A nanobody against a clostridial anaerobic benzoate catabolism transcriptional regulator

This site asks a binder to cover a largely helical surface where a few nonpolar side chains lie among many acidic and basic ones. Burying the nonpolar groups releases water, but any charge buried with them needs a new partner. The target is an anaerobic benzoate catabolism transcriptional regulator from Clostridia, possibly just one domain of it, and the binder is a nanobody. All structures and binding changes here are computed, and none is measured in the lab.

Target sequence: MEYFEILGIIVCEMRKEKKMSRKTLAMETGYSSTQIGRLERGKIKNPAYKMIAEIENVLDINMRSEIENFANKSDDKIAGIYKN

Starting nanobody: DVQLVESGGGLVQAGGSLRLSCAASGFTFKDHNMYWGRQAPGKGREWVSGIFVEDGFAAYASSVKGRFTISRDNAKNTLYLQMNNLKPEDTALYYCVKIVARRPGPGGPPTLYPYWGQGTQVTVSS

Structure prediction before any mutation:
């Protein structure tokens, strides 16, 4: 997967973790529900920095850190490192 | 506890097909996005496909699009990957993946990370 596909997964999963609809995230960030949906599905190959920054603010995440975590760590490694 | 158990791997000739299964337990399967990942020998982990509960949309890595089909059976708590027209470069350990959330402390936001199963080996001979 390319970084923008991982980014889309992170947006979708964090939004769902916060019990937020796609429409609500769209309203909070100032983008359309269609644009959020395309982002989440990895259909926006070069997302604008400002779009990502607004999503980071609304979801309270650091996108670079989340992408690095997905790309480099498994649950077993993460569980072992962070449970101690 | 989340458990993900993959099966259906094996040795297959190039151009052949396999169907992978993932038995899931320890969570409400129907409510969660599910993913397939893989790791080729000596390489990093790669996301292959995902299926999204909100709209039923399936996403694929460009290298497998048109050849692989992700699906799920919520009544059986099972995720599937139908792999057609297999190529030697598809040789990898294939994993079922779920995203889990952890909160590192009170008042902190959750941290997401992928939970990978143990994997099932797919080997494609030329």
């Amino acid at each position: 997967m390319e970084y923008f596909e991982i980014l889309g997964i992170i947006v979708c999963e964090m939004r769902k973790e916060k019990k937020m609809s796609r429409k609500t995230l769209a309203m909070e960030t100032g983008y359309s529900s269609t644009q959020i949906g395309r982002l989440e599905r990895g259909k926006i190959k070069n997302p604008a920095y400002k779009m990502i920054a607004e999503i980071e603010n609304v979801l309270d995440i650091n996108m670079r850190s989340e992408i690095e975590n997905f790309a480099n760590k498994s649950d077993d490694k993460i569980a072992g490192i962070y449970k101690n | 506890d989340v458990q993900l158990v993959e099966s259906g791997g094996g040795l297959v000739q190039a151009g052949g097909s396999l169907r992978l299964s993932c038995a899931a337990s320890g969570f409400t399967f129907k409510d969660h996005n599910m993913y397939w990942g893989r790791q080729a020998p000596g390489k990093g982990r790669e996301w292959v496909s995902g299926i999204f509960v909100e709209d039923g949309f399936a996403a694929y890595a460009s290298s497998v699009k048109g050849r692989f089909t992700i699906s799920r059976d919520n009544a059986k708590n099972t995720l599937y990957l139908q792999m057609n027209n297999l190529k030697p470069e598809d040789t990898a350990l294939y994993y079922c993946v779920k995203i889990v959330a952890r909160r590192p402390g009170p008042g902190g936001p959750p941290t997401l990370y992928p939970y990978w199963g143990q994997g099932t080996q797919v080997t494609v001979s030329s």

Numbering runs sequentially along each chain and follows no antibody scheme. At the start, the nanobody's CDR1 meets target Ile9 and Glu13, CDR2 faces the basic Arg15, Arg22, Arg41 and Lys43, and CDR3 lies across Ile9, Glu13, Met14, Glu17 and Phe70. Each round makes replacements in the best nanobody so far, called the reference, and is judged against it.

Round 1. Tyr35Gln, in CDR1, weakens predicted binding. The tyrosine rests against target Ile9 and Glu13 and hydrogen-bonds to the glutamate. With glutamine, no reliable pose emerges, so its contacts cannot be read. An amide can also donate a hydrogen bond, but it probably lacks the reach and broad face that let tyrosine serve both residues. The starting design remains the reference.

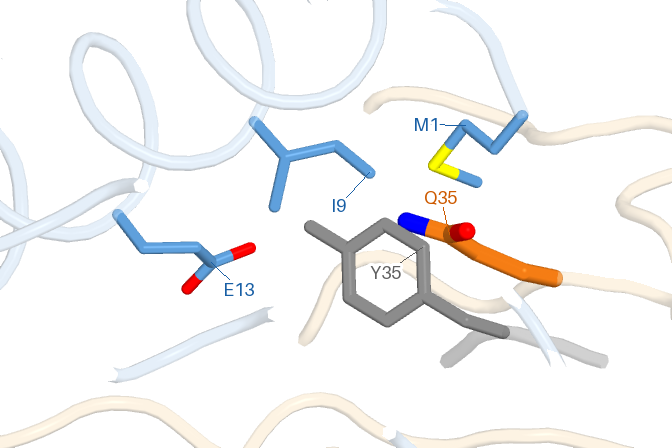
Tyr35Gln near target Met1, Ile9 and Glu13, with the old side chain in gray, the new one in orange and target residues in blue. The close-ups each come from a single predicted structure, whose polar contacts are dashed; the text goes by what most predictions agree on, which may be fewer bonds.

Round 2. With Phe57Asn, in CDR2, predicted binding is stronger. The phenylalanine lies against target Arg41 and Lys43, whereas asparagine makes no lasting contact. Elsewhere, binder Ala59 meets Arg41, Asn33 meets Lys16, and Glu54 hydrogen-bonds to the backbone of target Arg22 while leaving the like charge of target Glu40. Framework Arg45 loses target Ser74. Removing the ring may let CDR2 settle better against this charged patch. Asn57 is carried forward.

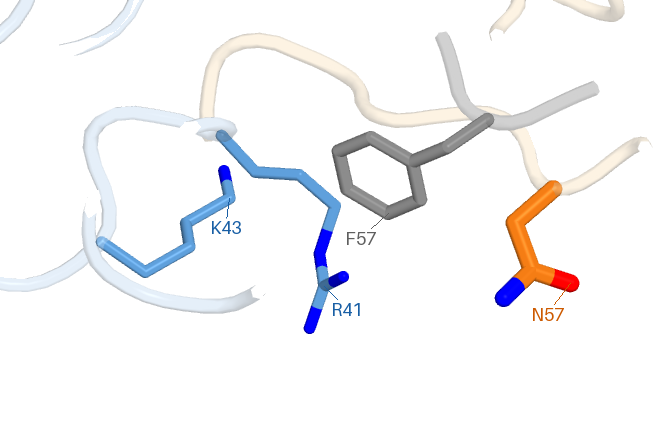
Phe57Asn beside target Arg41 and Lys43.

Round 3. Leu112Met and Tyr115Arg, both in CDR3, together strengthen predicted binding. Methionine keeps the leucine's contacts with target Glu13 and Met14 and extends to Glu17, while its backbone hydrogen-bonds to Glu66, which binder Thr111 also now touches. Tyr115 lies against target Tyr82, whereas arginine only grazes Tyr82 and Asp75. A flexible methionine could suit the helix surface, and a positive charge the nearby aspartate, but their contributions cannot be separated. Both enter the reference.

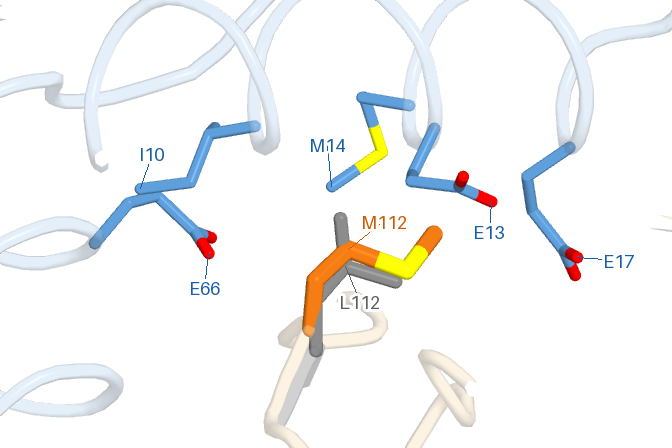
Leu112Met among target Ile10, Glu13, Met14, Glu17 and Glu66.

Round 4. Predicted binding is weaker after Pro110Tyr, in CDR3. Proline only brushes target Met14 and Glu66, and the much larger tyrosine adds just a glancing contact with Glu17. These contacts hardly explain the loss, though proline may help hold the loop's shape. Pro110 stays.

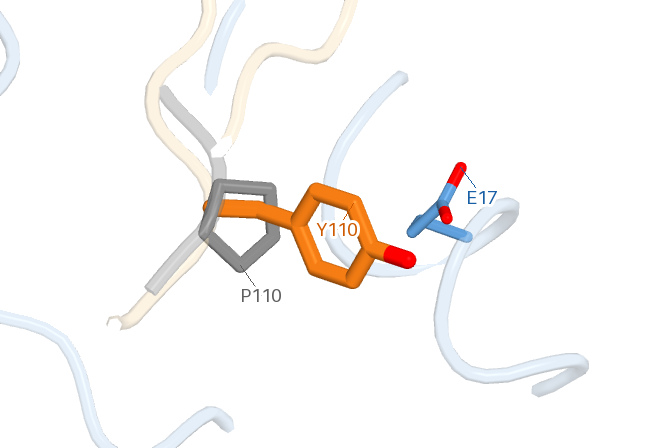
Pro110Tyr next to target Glu17.

Round 5. Tyr35Phe, in CDR1, makes predicted binding much weaker. The ring still meets target Ile9, but the hydrogen bond to Glu13 disappears with the hydroxyl, and binder Thr111 loses Glu66. The likely cost is a partly buried carboxylate deprived of a donor. Taken with the glutamine result, this suggests that the position needs a ring that delivers a hydroxyl. Tyrosine is retained.

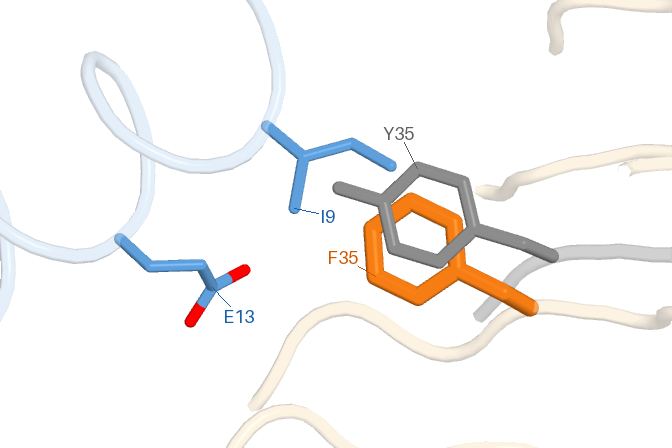
Tyr35Phe beside target Ile9 and Glu13.

Round 6. Arg103Val, in CDR3, gives weaker predicted binding. Neither side chain touches the target consistently in this comparison, and the only contact lost is between binder Thr111 and target Glu66. Direct contacts therefore say little, although a branched valine could alter the loop or remove a longer-range attraction. The reference keeps Arg103.

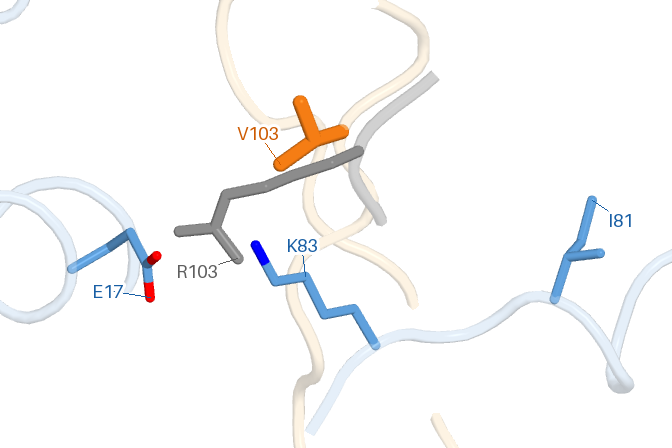
Arg103Val near target Glu17, Ile81 and Lys83.

Round 7. Combining Tyr35Phe in CDR1 with Arg102Leu in CDR3 leaves predicted binding weaker. Phe35 again keeps target Ile9 and forfeits the bond to Glu13. Arg102 rests on target Ile81, while leucine merely skims Lys73, and binder Thr111 trades Glu66 for Asn69. The drop is smaller than with Tyr35Phe alone, so leucine may compensate in part, though its sparse contact does not show how. Neither replacement is kept.

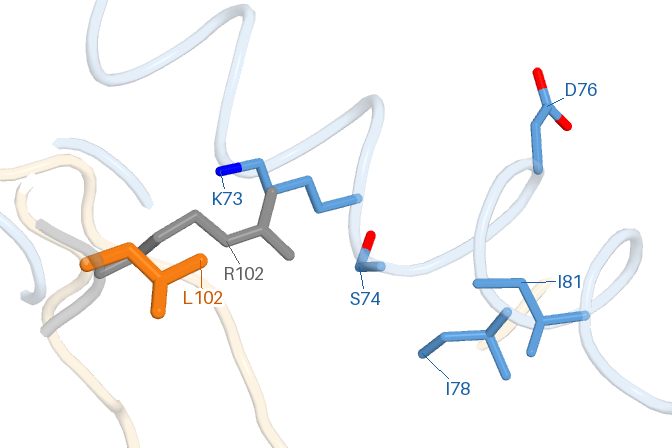
Arg102Leu near target Lys73, Ser74, Asp76, Ile78 and Ile81.

Round 8. Predicted binding falls sharply with Asp55Trp, in CDR2. Aspartate forms salt bridges with target Arg22 and Arg41, while tryptophan only leans on Arg22. The pose shifts, with framework Trp47 moving from target Glu5 to Phe70 and Thr111 losing Glu66. A bulky neutral ring seems a poor substitute for a compact carboxylate shared between arginines. Asp55 remains.

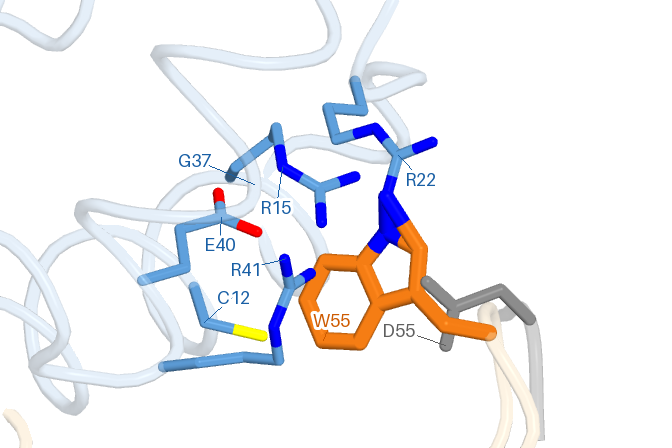
Asp55Trp among target Cys12, Arg15, Arg22, Glu40 and Arg41.

Round 9. Ile99His, at the base of CDR3, greatly weakens predicted binding. Isoleucine fits against target Ile9, Phe70 and Glu13, joining nonpolar groups from separate stretches of the chain. The histidine variant has no dependable pose to inspect. A flat, polar imidazole is presumably ill suited to space filled by a branched hydrocarbon, and the reference is unchanged.

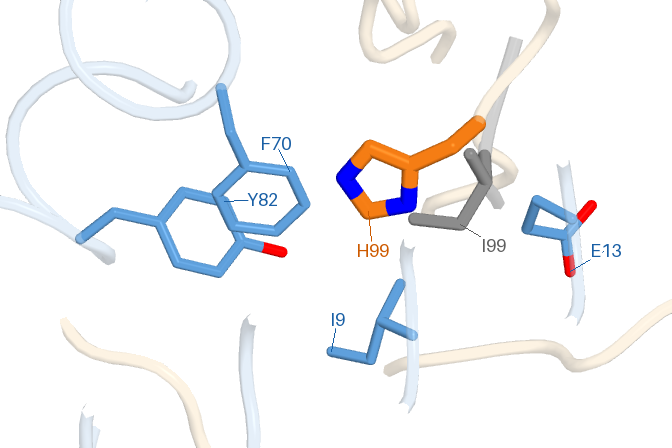
Ile99His with target Ile9, Glu13, Phe70 and Tyr82.

Round 10. Tyr113Ile, in CDR3, yields stronger predicted binding. Tyrosine contacts only target Lys73, while the smaller isoleucine nestles against Asn69, Lys73 and Ser74. Binder Thr111 moves from Glu66 to Asn69, and Gln118 reaches target Ile78. A compact, branched side chain may let the loop sit closer to the end of this helix. This variant becomes the reference.

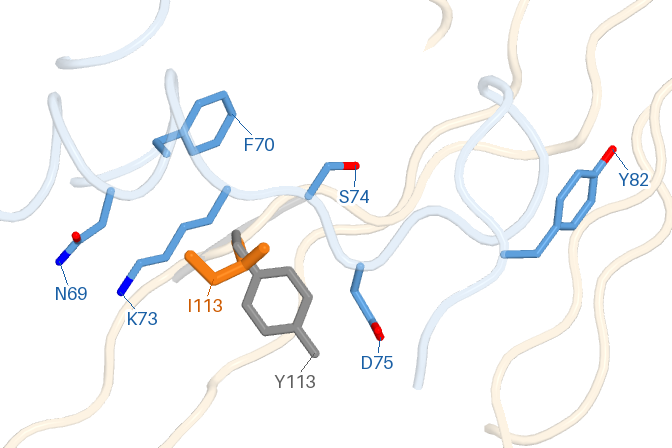
Tyr113Ile near target Asn69, Phe70, Lys73, Ser74 and Asp75.

Round 11. Much weaker predicted binding follows Pro114Phe, in CDR3. Proline sits against target Phe70 and shares a main-chain hydrogen bond with Asp75. Phenylalanine touches Phe70, Lys73, Ser74 and Tyr82, and its backbone bonds to Tyr82 instead, but the pose moves. Binder Arg45 and Tyr60 lose their backbone bonds to target Met1 and Lys43, Ile99 loses Glu13, and binder Lys65 approaches the like charge of Lys43. New contacts from binder Asp31 to Lys16 and Ala101 to Glu13 do not compensate. The wider local contact apparently costs the overall fit, so proline stays.

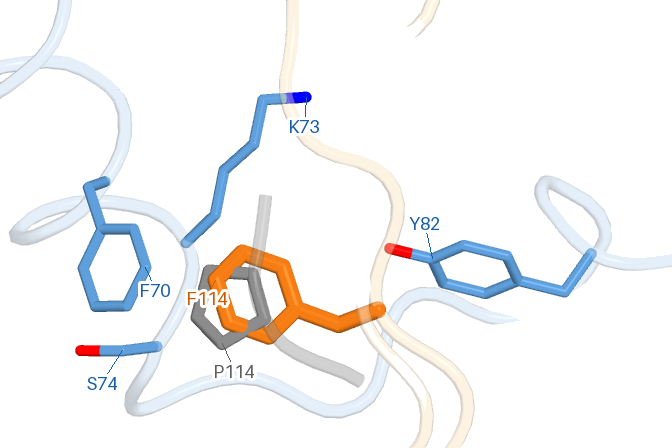
Pro114Phe beside target Phe70, Lys73, Ser74 and Tyr82.

Round 12. Asp31Asn, in CDR1, leaves predicted binding about the same. Aspartate has only a marginal contact with target Lys16, and asparagine has no persistent one. Binder Gln118 also loses target Ile78. The charge at this peripheral position seems to contribute little, and the replacement is not adopted.

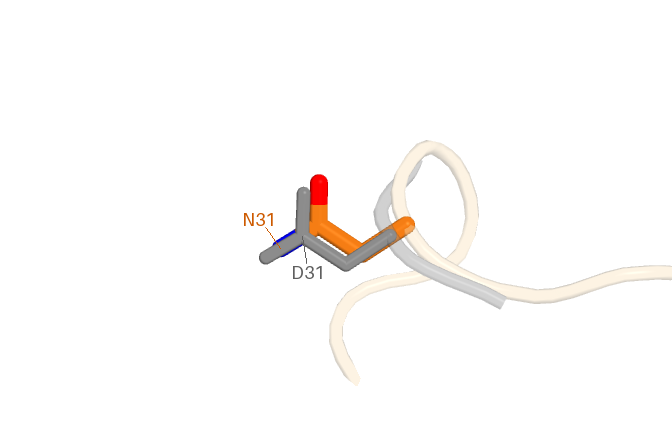
Asp31Asn, with no target residue close enough to be drawn.

Round 13. With Asp31Tyr, predicted binding is essentially unchanged. Tyrosine grazes target Lys16 just as aspartate does, and the Gln118 contact with Ile78 again lapses. Tolerance of both an amide and a large ring suggests that this CDR1 position faces mostly solvent. The reference keeps Asp31.

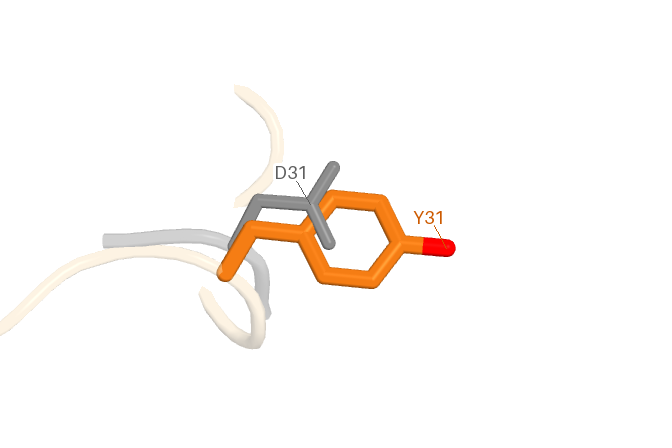
Asp31Tyr, with no target residue within drawing range.

Round 14. Pro114Gly, in CDR3, makes predicted binding far weaker. Glycine gives up the contact with target Phe70, and its backbone bonds to Ser74 in place of Asp75. Binder Ile113 loses Asn69, Gln118 loses Ile78, and Lys65 again nears target Lys43. Since both a larger and a smaller residue do badly, proline probably supplies a particular backbone shape along with a snug fit. It is retained.

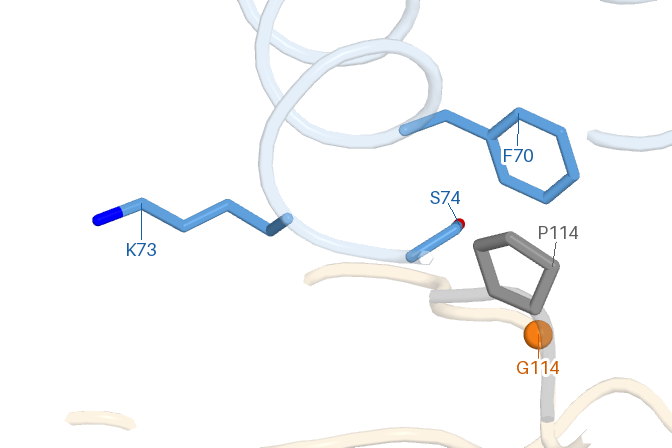
Pro114Gly near target Phe70, Lys73 and Ser74.

Round 15. Predicted binding is stronger with Pro104Arg, in CDR3. Proline has no regular target contact here, and arginine only brushes Tyr82. Further along the loop, Pro110 settles on target Glu17 and Thr111 leaves Asn69 to hydrogen-bond with Glu66, while Met112 loses its backbone bond to that glutamate. The arginine's own contact explains little, so the gain may come from a rearranged loop. Arg104 joins the reference.

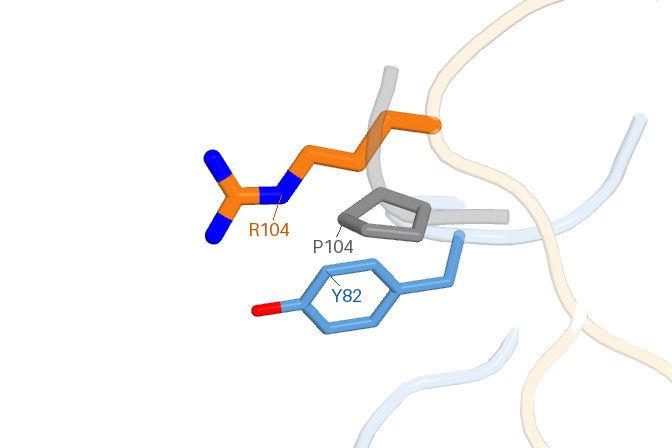
Pro104Arg beside target Tyr82.

Round 16. Ala59Tyr in CDR2 and Pro106Gln in CDR3 together weaken predicted binding substantially. Alanine touches target Arg41, whereas tyrosine lies against Glu5 and hydrogen-bonds to it. Neither residue at 106 engages the target steadily. Binder Trp47 gains Phe70, Ile113 loses Asn69, and Glu54 gains a salt bridge with Arg22 but comes near target Glu40. Bulk at 59 or a looser loop at 106 could be responsible, and the pair does not distinguish them. Both are discarded.

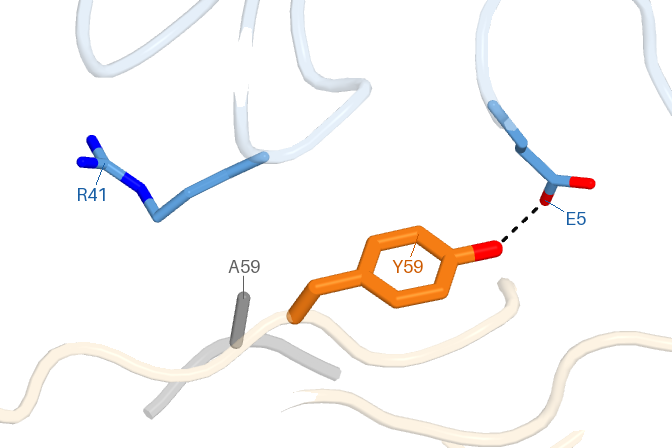
Ala59Tyr near target Glu5 and Arg41.

Round 17. Ile113Val, in CDR3, makes no appreciable difference to predicted binding. Isoleucine contacts target Asn69, Lys73, Ser74 and Asp75, while valine only skims Asn69 and Phe70, and binder Thr111 gains a hydrogen bond to Asn69. That bond may offset the lost contacts, or a compact branched shape may matter more than any one of them. Ile113 stays.

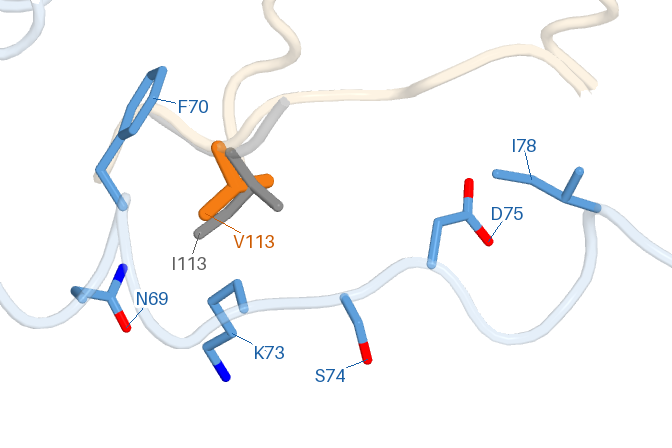
Ile113Val among target Asn69, Phe70, Lys73, Ser74 and Asp75.

The best design overall comes from round 15 and carries Phe57Asn, Pro104Arg, Leu112Met, Tyr113Ile and Tyr115Arg. Its predicted binding is much stronger than that of the start, and its interface is modelled with confidence.

Final nanobody: DVQLVESGGGLVQAGGSLRLSCAASGFTFKDHNMYWGRQAPGKGREWVSGIFVEDGNAAYASSVKGRFTISRDNAKNTLYLQMNNLKPEDTALYYCVKIVARRRGPGGPPTMIPRWGQGTQVTVSS

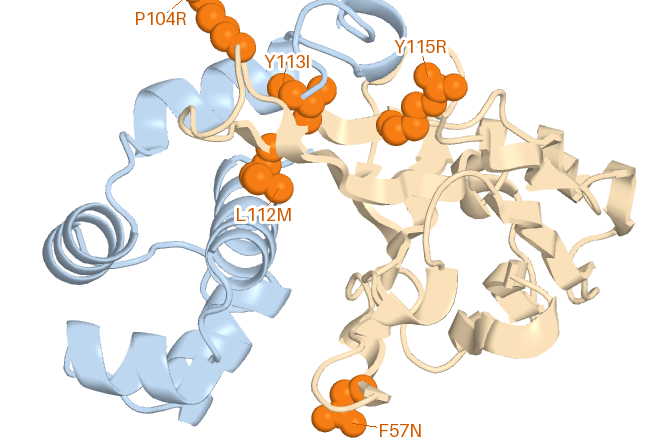
The whole final complex, with the target in pale blue, the nanobody in pale orange and the side chains that differ from the start as orange spheres.

For this target, the predictions favor a nonpolar center with well-placed polar partners around it. Binder position 35 needs tyrosine, with its ring on target Ile9 and its hydroxyl on Glu13. Position 99 favors a branched hydrocarbon against Ile9 and Phe70, and 114 a proline against Phe70. The target's arginine patch suits acidic CDR2 residues, particularly Asp55 between Arg22 and Arg41, with Glu54 pairing with Arg15. Nearby, asparagine does better than phenylalanine at 57.

In CDR3, the predictions prefer isoleucine or valine at 113, proline at 110, and arginine at 104 and 103, the latter forming a salt bridge with target Glu17 in the final model. Met112 and Arg115 are supported only as a pair, and CDR1 position 31 appears permissive. The changes to avoid are removing the hydroxyl at 35, putting a polar ring at 99, exchanging the charge at 55 for bulk, and replacing the proline at 114, even when the newcomer touches more of the target.